# Nanobody contacts with a bacterial ATP-dependent DNA ligase

The target was a bacterial ATP-dependent DNA ligase, an enzyme that seals breaks in DNA, although the sequence used may represent only one domain.

Target sequence: MKNLEEYNKKRDFEQTAEPEGKIKSSKGKLKFVVQRHAASRLHYDFRLEMDGVLKSWAVPKGPSLNPADKRLGMMVEDHPFDYRTFEGSIPEGNYGAGEVEIWDEGTYEPLNKVSGRTDDQTMQQELKSGSVKIIMHGKKLKGEFALVKIKNAEDGNPWLLIKHKDEFAADHYDAEENTDPDSKVSEYLRAKKKVVAAAGKKRR

The site consisted mainly of strands and loops. Target residues A58, L72, M74, P158 and L160 offered nonpolar surface on the strands, while the loops contributed R41, K61 and a stretch from I150 to N157. The binder was a nanobody, numbered sequentially along its chain rather than by an antibody convention.

Starting nanobody: EVQLVESGGGLVQAGGSLRLSCVASGITLGTDLNAWYRQPPGNERDWVATIFDDQTIYADSVKGRFTVSRDNAKNTLYLQMNSLEPEDTATYYCWDDKNKIWGQGTLVTVSS

Backbone model:
Amino acid sequence: MKNLEEYNKKRDFEQTAEPEGKIKSSKGKLKFVVQRHAASRLHYDFRLEMDGVLKSWAVPKGPSLNPADKRLGMMVEDHPFDYRTFEGSIPEGNYGAGEVEIWDEGTYEPLNKVSGRTDDQTMQQELKSGSVKIIMHGKKLKGEFALVKIKNAEDGNPWLLIKHKDEFAADHYDAEENTDPDSKVSEYLRAKKKVVAAAGKKRR
Amino acid sequence: EVQLVESGGGLVQAGGSLRLSCVASGITLGTDLNAWYRQPPGNERDWVATIFDDQTIYADSVKGRFTVSRDNAKNTLYLQMNSLEPEDTATYYCWDDKNKIWGQGTLVTVSS
């Protein structure tokens, strides 16, 4: 239960509005959040409540509803449960500097319930096995998904986020096409693009 | 005969750029997972960047400055390194996950 040491180590809470790391569990169904994060590069943070923290993957292309898509997700440090509501700016000079918004949120549950285990216990066991199969109850992400670990002798961080074929599946899906074009992150990205373009024009 | 050979390292001043290459022989890189790692002097090997199919992801220390790419026609993995800093000084290794093999490494030295 000391999963938040790396999260706390990387942050200066006097310089960021991000919540301090505390272990905290929901009272009901397990929560998830997907945060769209414009840092040096745009990515989506896919986070599942598990073991009193948010188990987290950075997904550069974002989740997909197309079962043919295999979305790379790099597992990152655990985040505190209260991080699921964080939106806003992370100032320059801090880990993850940029703009964060909630892209999707809701509850989730194991695809395969196990008698005698809580949903949280089931998910922890599936995480250890490298194969996490869930049903998502979000505004955007609905139905069956899997996270499957890519075996890597050097670390266990690369996973694939995969939509299973069901009534919520789509033939084509791009997370960027399913965002509000006037969101704060979208505005931040447009403003950043203008600054980069102006700087490039001043160079020989 | 199965190997990964890195090249393109060298001495560069801070703010400069280098492009590293990793040529695969005896295997095909394809769309599988490949990665760059680096080992700073006196330190452990650190992950730098990963490519899987057309998807890329980077360590926070190199985001926005480094770009990983792959040219399947040349069976070569690349790392474009821009805005280099002294902290980027390391031996850089490429990794092929399917065959579980490392390259021999190429040294990058960034002077202030």

All structures and outcomes came from prediction, and nothing was measured in the laboratory. Each trial made one nanobody mutation in the parent sequence, the best design up to that point, and only improvements were carried forward.

## The CDR1 and CDR2 surface

The first trial, I57L, greatly weakened the predicted interaction relative to the parent sequence. In CDR2, I57 had rested against target residues A58, P60 and M74, whereas the variant could not be placed reliably. Leucine has the same volume but branches farther from the backbone, so this patch probably demanded a particular shape as well as hydrophobicity.

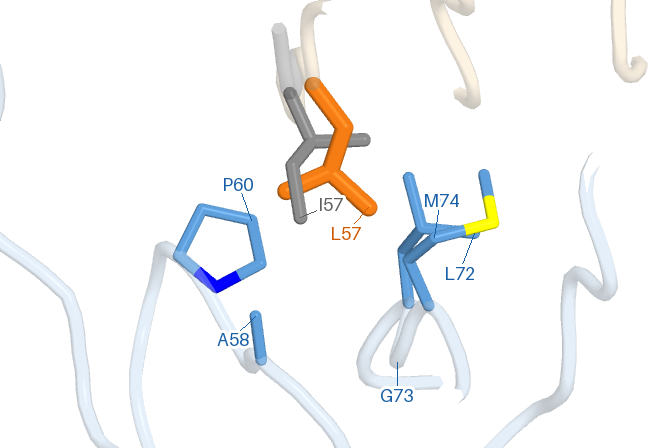
I57L beside target residues A58, P60, L72 and M74, with the old side chain in gray, the new one in orange and the target in blue. Throughout, dashed lines are the polar contacts of just the one model drawn; the discussion ignores those that don't recur across predictions.

According to the prediction, the D32N variant bound about as well as the parent sequence. Neither residue at this CDR1 position made lasting contact with the target, which may explain why the charge mattered little. Elsewhere, nanobody T50 lost its contact with target M74.

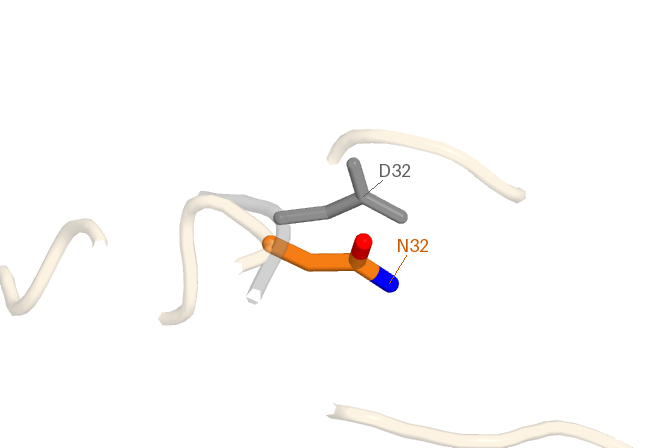
D32N, with no target residue near enough to be drawn.

For L33P, predicted binding turned sharply downward. The CDR1 leucine had lain against target P158, and no dependable complex emerged with proline. Its short ring may have failed to cover that nonpolar surface, or may have distorted the loop.

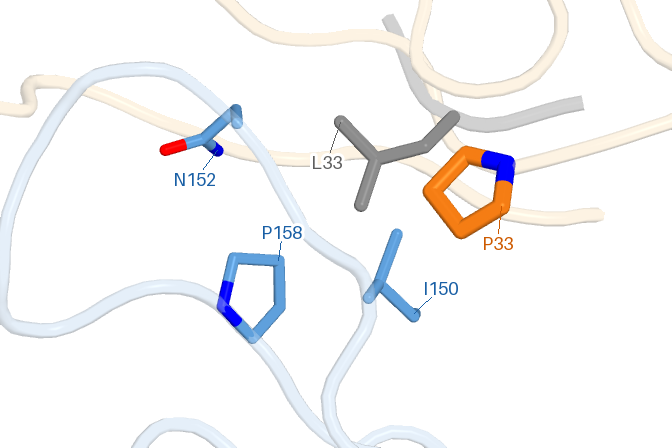
L33P with target residues I150, N152 and P158.

The T56N variant lost much of the parent sequence's computed binding strength. T56, in CDR2, had only grazed target P60, yet the variant had no well-defined position on the target. So marginal a contact did not explain the result, though threonine may have supported the local backbone shape.

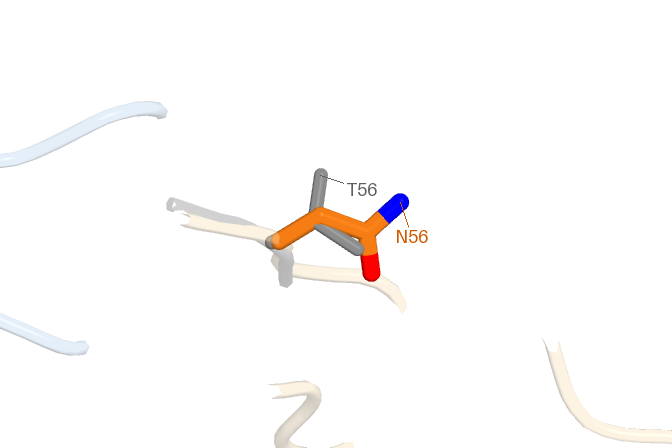
T56N, with no target residue within drawing distance.

The D54M variant was predicted to bind far worse than the parent sequence. D54, also in CDR2, had formed a salt bridge with target K61, and the methionine variant gave no trustworthy arrangement. An uncharged side chain cannot pair with lysine in this way, which suggested that the bridge helped anchor the loop.

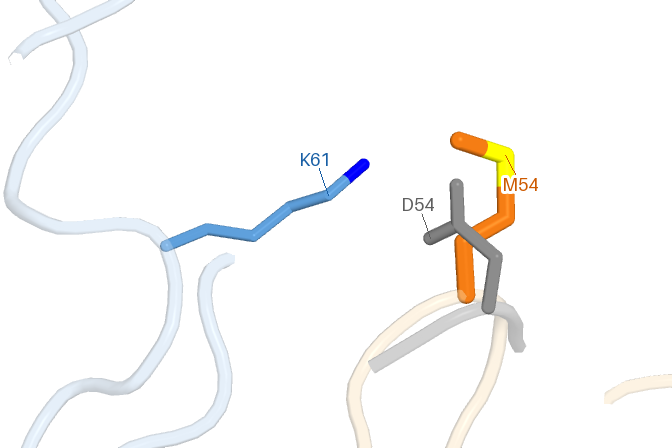
D54M laid onto the earlier design's pose, beside target K61.

With T50I, modelled binding fell steeply. T50, at the base of CDR2, had touched target M74, but the variant's placement was uncertain. Although isoleucine would normally suit a methionine neighbor, its extra bulk may have crowded this position.

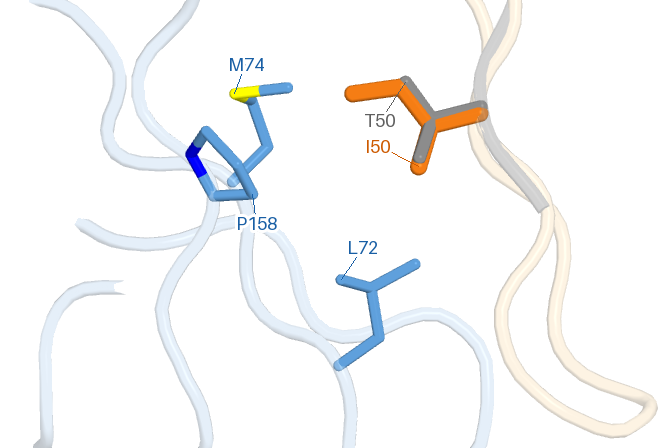
T50I with target residues L72, M74 and P158.

## CDR3 and the base of CDR2

The interaction made by the K100D variant was predicted to be much weaker than that of the parent sequence. K100, in CDR3, had hydrogen-bonded to the backbone of target K151, and the variant yielded no reliable complex. Aspartate is shorter and cannot donate that bond, and its charge may also have been unwelcome near a loop carrying target E154 and D155.

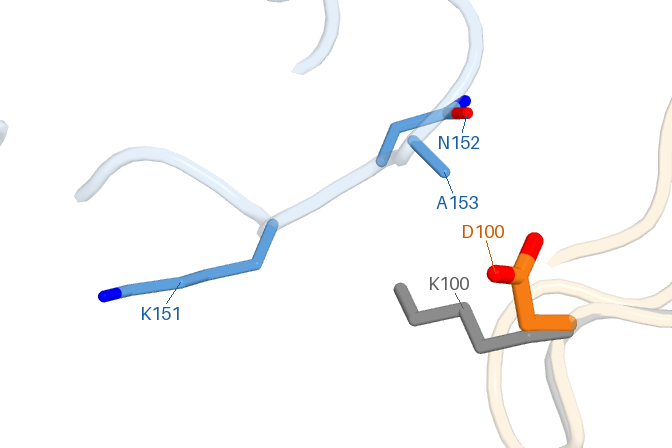
K100D laid onto the earlier design's pose, beside target residues K151, N152 and A153.

According to the prediction, T50P bound the target better than the parent sequence. Proline kept the contact that threonine had made with target M74, while nanobody framework residue W47 gained one with target N157. A compact, nonpolar ring plausibly fitted where the longer isoleucine had not. T50P was carried forward.

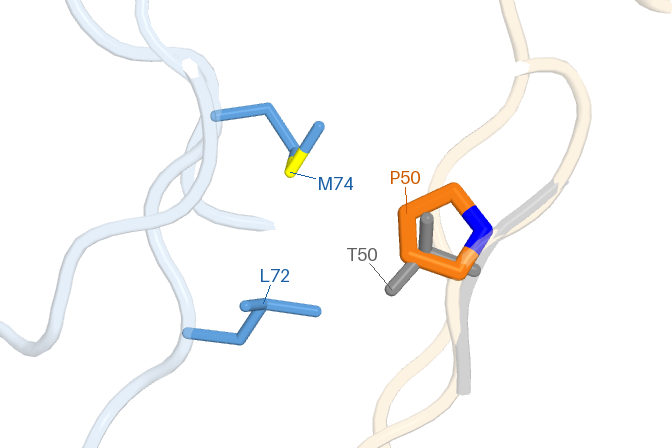
T50P with target residues L72 and M74.

## CDR1 and the residues along CDR2

L33A, made in the T50P background, sent predicted binding sharply down. In this parent sequence, L33 reached both I150 and P158 of the target, but the alanine variant could not be positioned with any certainty. Since alanine imposes none of proline's backbone constraints, the loss pointed to a need for leucine's nonpolar reach.

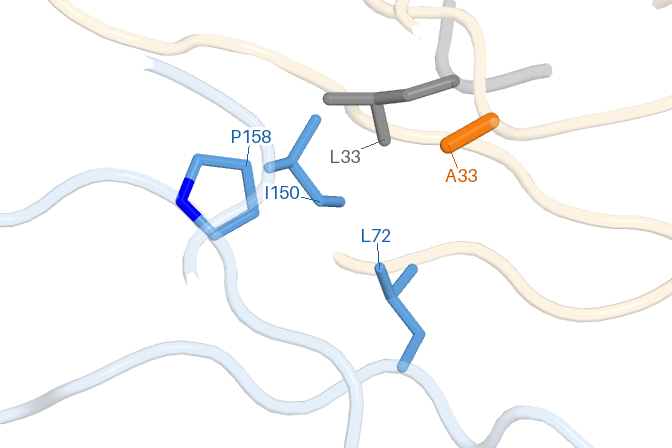
L33A with target residues L72, I150 and P158.

D32N, tried again alongside T50P, roughly kept the computed strength of the parent sequence. Once more, neither aspartate nor asparagine engaged the target steadily, and the mutation was not retained.

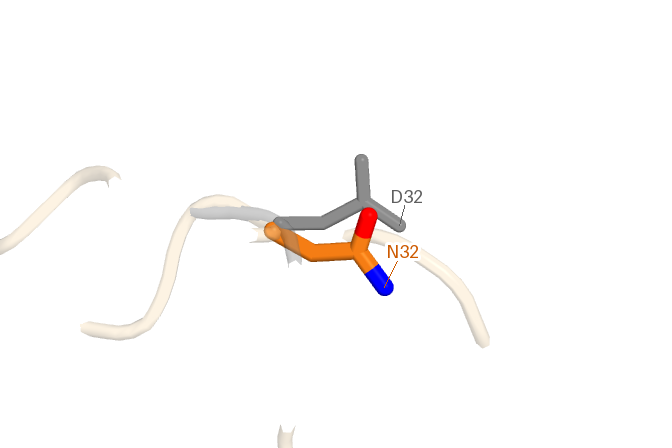
D32N in the T50P background, with no target residue close enough to show.

The Y58N variant was expected to bind better than the parent sequence. The CDR2 tyrosine had leaned on target R41, which asparagine only brushed, and the neighboring nanobody residue I57 gained a contact with target H43. Removing the large ring may have let this segment settle more favorably, at the price of some direct contact. The parent sequence became T50P+Y58N.

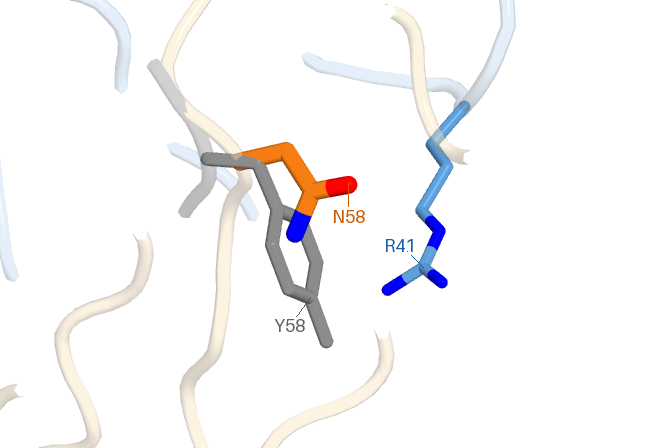
Y58N beside target R41.

For N34L, predicted binding moved in neither direction to any clear degree. This CDR1 position had no persistent target contact before or after the mutation, so the added hydrophobic side chain apparently found nothing on the target to cover. N34 was kept.

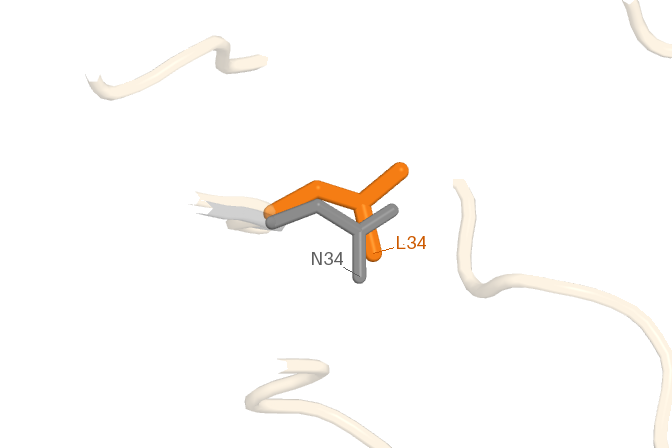
N34L, with no target residue near enough to appear.

L33P, now made in T50P+Y58N, greatly weakened the modelled interaction. This time the complex could be interpreted: proline retained target I150 but exchanged leucine's contact with P158 for one with L160. Nanobody F52 lost target L72, and nanobody I57 lost target H43. Nanobody D97 gained contact with target I150, and nanobody D46 no longer lay near the like-charged target D155, but these changes evidently did not compensate.

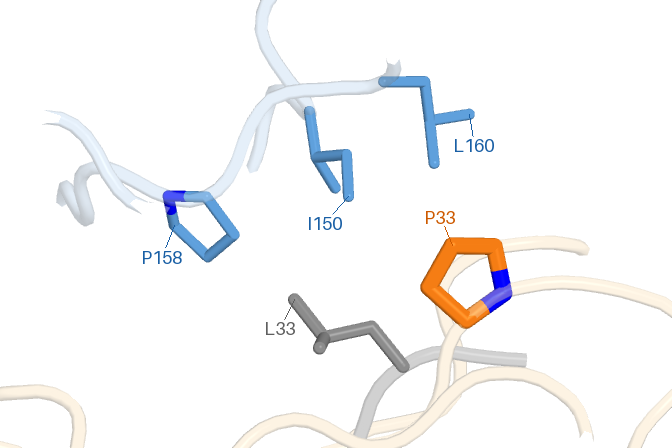
L33P with target residues I150, P158 and L160.

According to the prediction, Q55E bound far worse than the parent sequence. Q55, in CDR2, had nestled against target K61, R71 and L72 and hydrogen-bonded to the backbone of K70 and L72. The variant found no dependable placement. The basic neighbors might seem to invite glutamate, but it lacks the amide's hydrogen-bond donor, which the target backbone probably required.

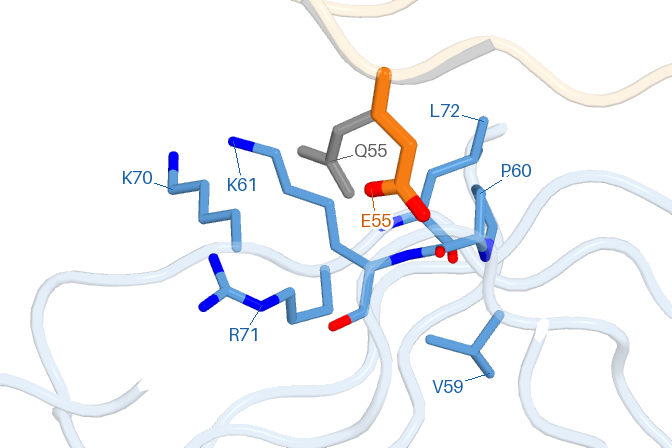
Q55E laid onto the earlier design's pose, among target residues K61, K70, R71 and L72.

When L33A was repeated in T50P+Y58N, computed binding dropped steeply. Alanine still touched target I150 but, unlike leucine, missed P158. Nanobody P50 lost a contact with target L72, and I57 lost target H43, while nanobody D97 and D46 changed as they had with proline. Both replacements thus gave up P158 and loosened CDR2, suggesting that L33 helped seat the neighboring loop.

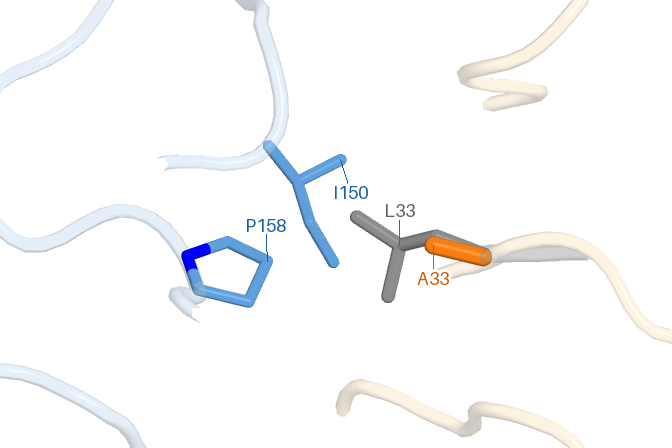
L33A with target residues I150 and P158.

The Q55L variant lost a great deal of predicted strength against the parent sequence, and its position on the target was unresolved. Leucine could in principle supply nonpolar contact with target L72, but none of glutamine's hydrogen bonds to the backbone of K70 and L72. Together with Q55E, this implied that the amide itself mattered.

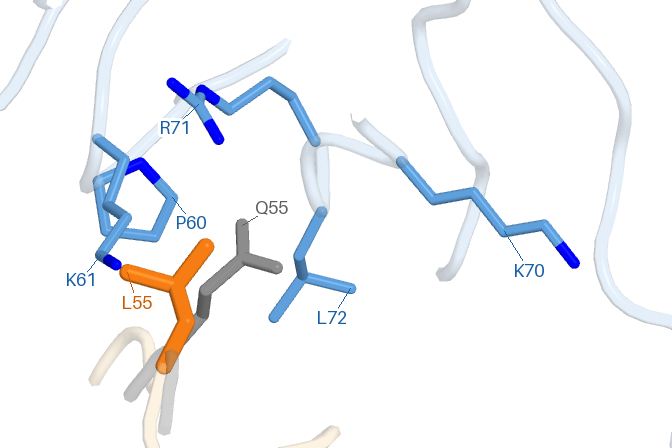
Q55L laid onto the earlier design's pose, among target residues K61, K70, R71 and L72.

## The target's N152 loop and the L72–M74 patch

D97S was predicted to bind better than the parent sequence. The CDR3 aspartate had only skimmed target I150, K151 and N152. Serine sat against N152, hydrogen-bonded to it through its own backbone, and formed another hydrogen bond to the backbone of target A153. Nanobody W95 shifted from target N152 to E154, W102 gained a hydrogen bond to E154, and framework G64 gained a backbone bond to target R41. Nanobody K100 gave up its bond to target K151, so that bond was apparently dispensable here. A small, neutral hydroxyl group probably approached this partly acidic loop more easily than a carboxylate. D97S joined the parent sequence.

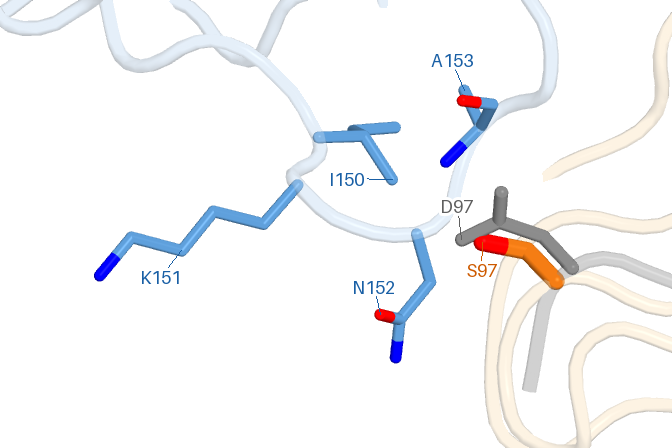
D97S with target residues I150, K151, N152 and A153.

With the reversion P50T, predicted binding went down. Proline had lain firmly against target L72 and M74, both of which threonine only grazed. Nanobody W47 lost target N157 and I57 lost target P60, although nanobody D46 was no longer close to the like charge of target D155. Proline thus still appeared useful beside the other mutations, and it was kept.

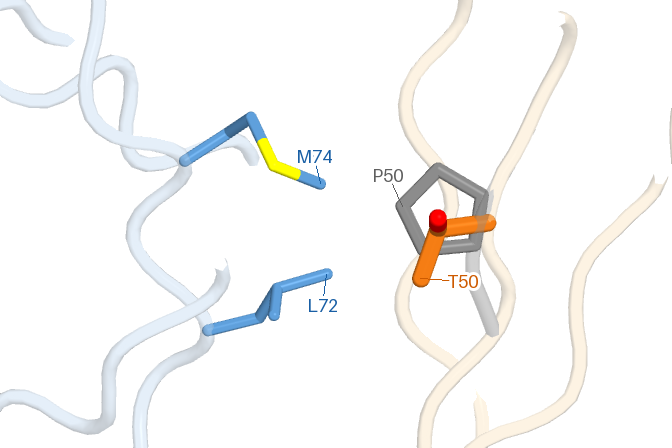
P50T with target residues L72 and M74.

## The complex as a whole

The best design was T50P+Y58N+D97S, which was predicted to bind far better than the starting nanobody and had a confidently modelled interface.

Final nanobody: EVQLVESGGGLVQAGGSLRLSCVASGITLGTDLNAWYRQPPGNERDWVAPIFDDQTINADSVKGRFTVSRDNAKNTLYLQMNSLEPEDTATYYCWDSKNKIWGQGTLVTVSS

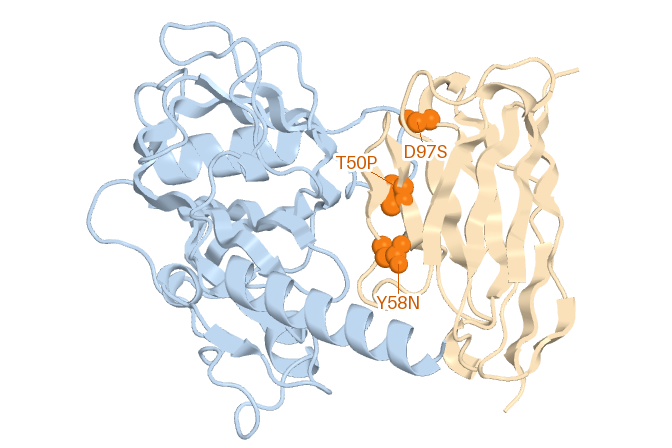
The whole final complex, with the target in pale blue, the nanobody in pale orange and the side chains that differ from the start as orange spheres.

The predictions favored closely fitted nonpolar side chains over the target's hydrophobic surface: leucine at nanobody position 33 against I150 and P158, proline at 50 against L72 and M74, and isoleucine at 57 against H43, A58 and P60. They also favored specific polar partners, with D54 pairing with target K61, Q55 bonding to the backbone of target K70 and L72, and a small, neutral S97 meeting target N152 and A153. Asparagine was preferred to tyrosine at 58, while positions 32 and 34 tolerated the mutations tried. Nanobody F52, W95 and framework residues such as Y37, W47, D60 and W102 also contacted the target, but were never varied.

The changes to avoid, on these predictions, were shortening L33, placing isoleucine at 50, altering the branching of I57, removing the charge of D54 or the amide of Q55, and introducing asparagine at 56 or aspartate at 100. Overall, the modelled site favored exact shape and hydrogen bonds to the target backbone, and chemical similarity alone did not make a mutation safe.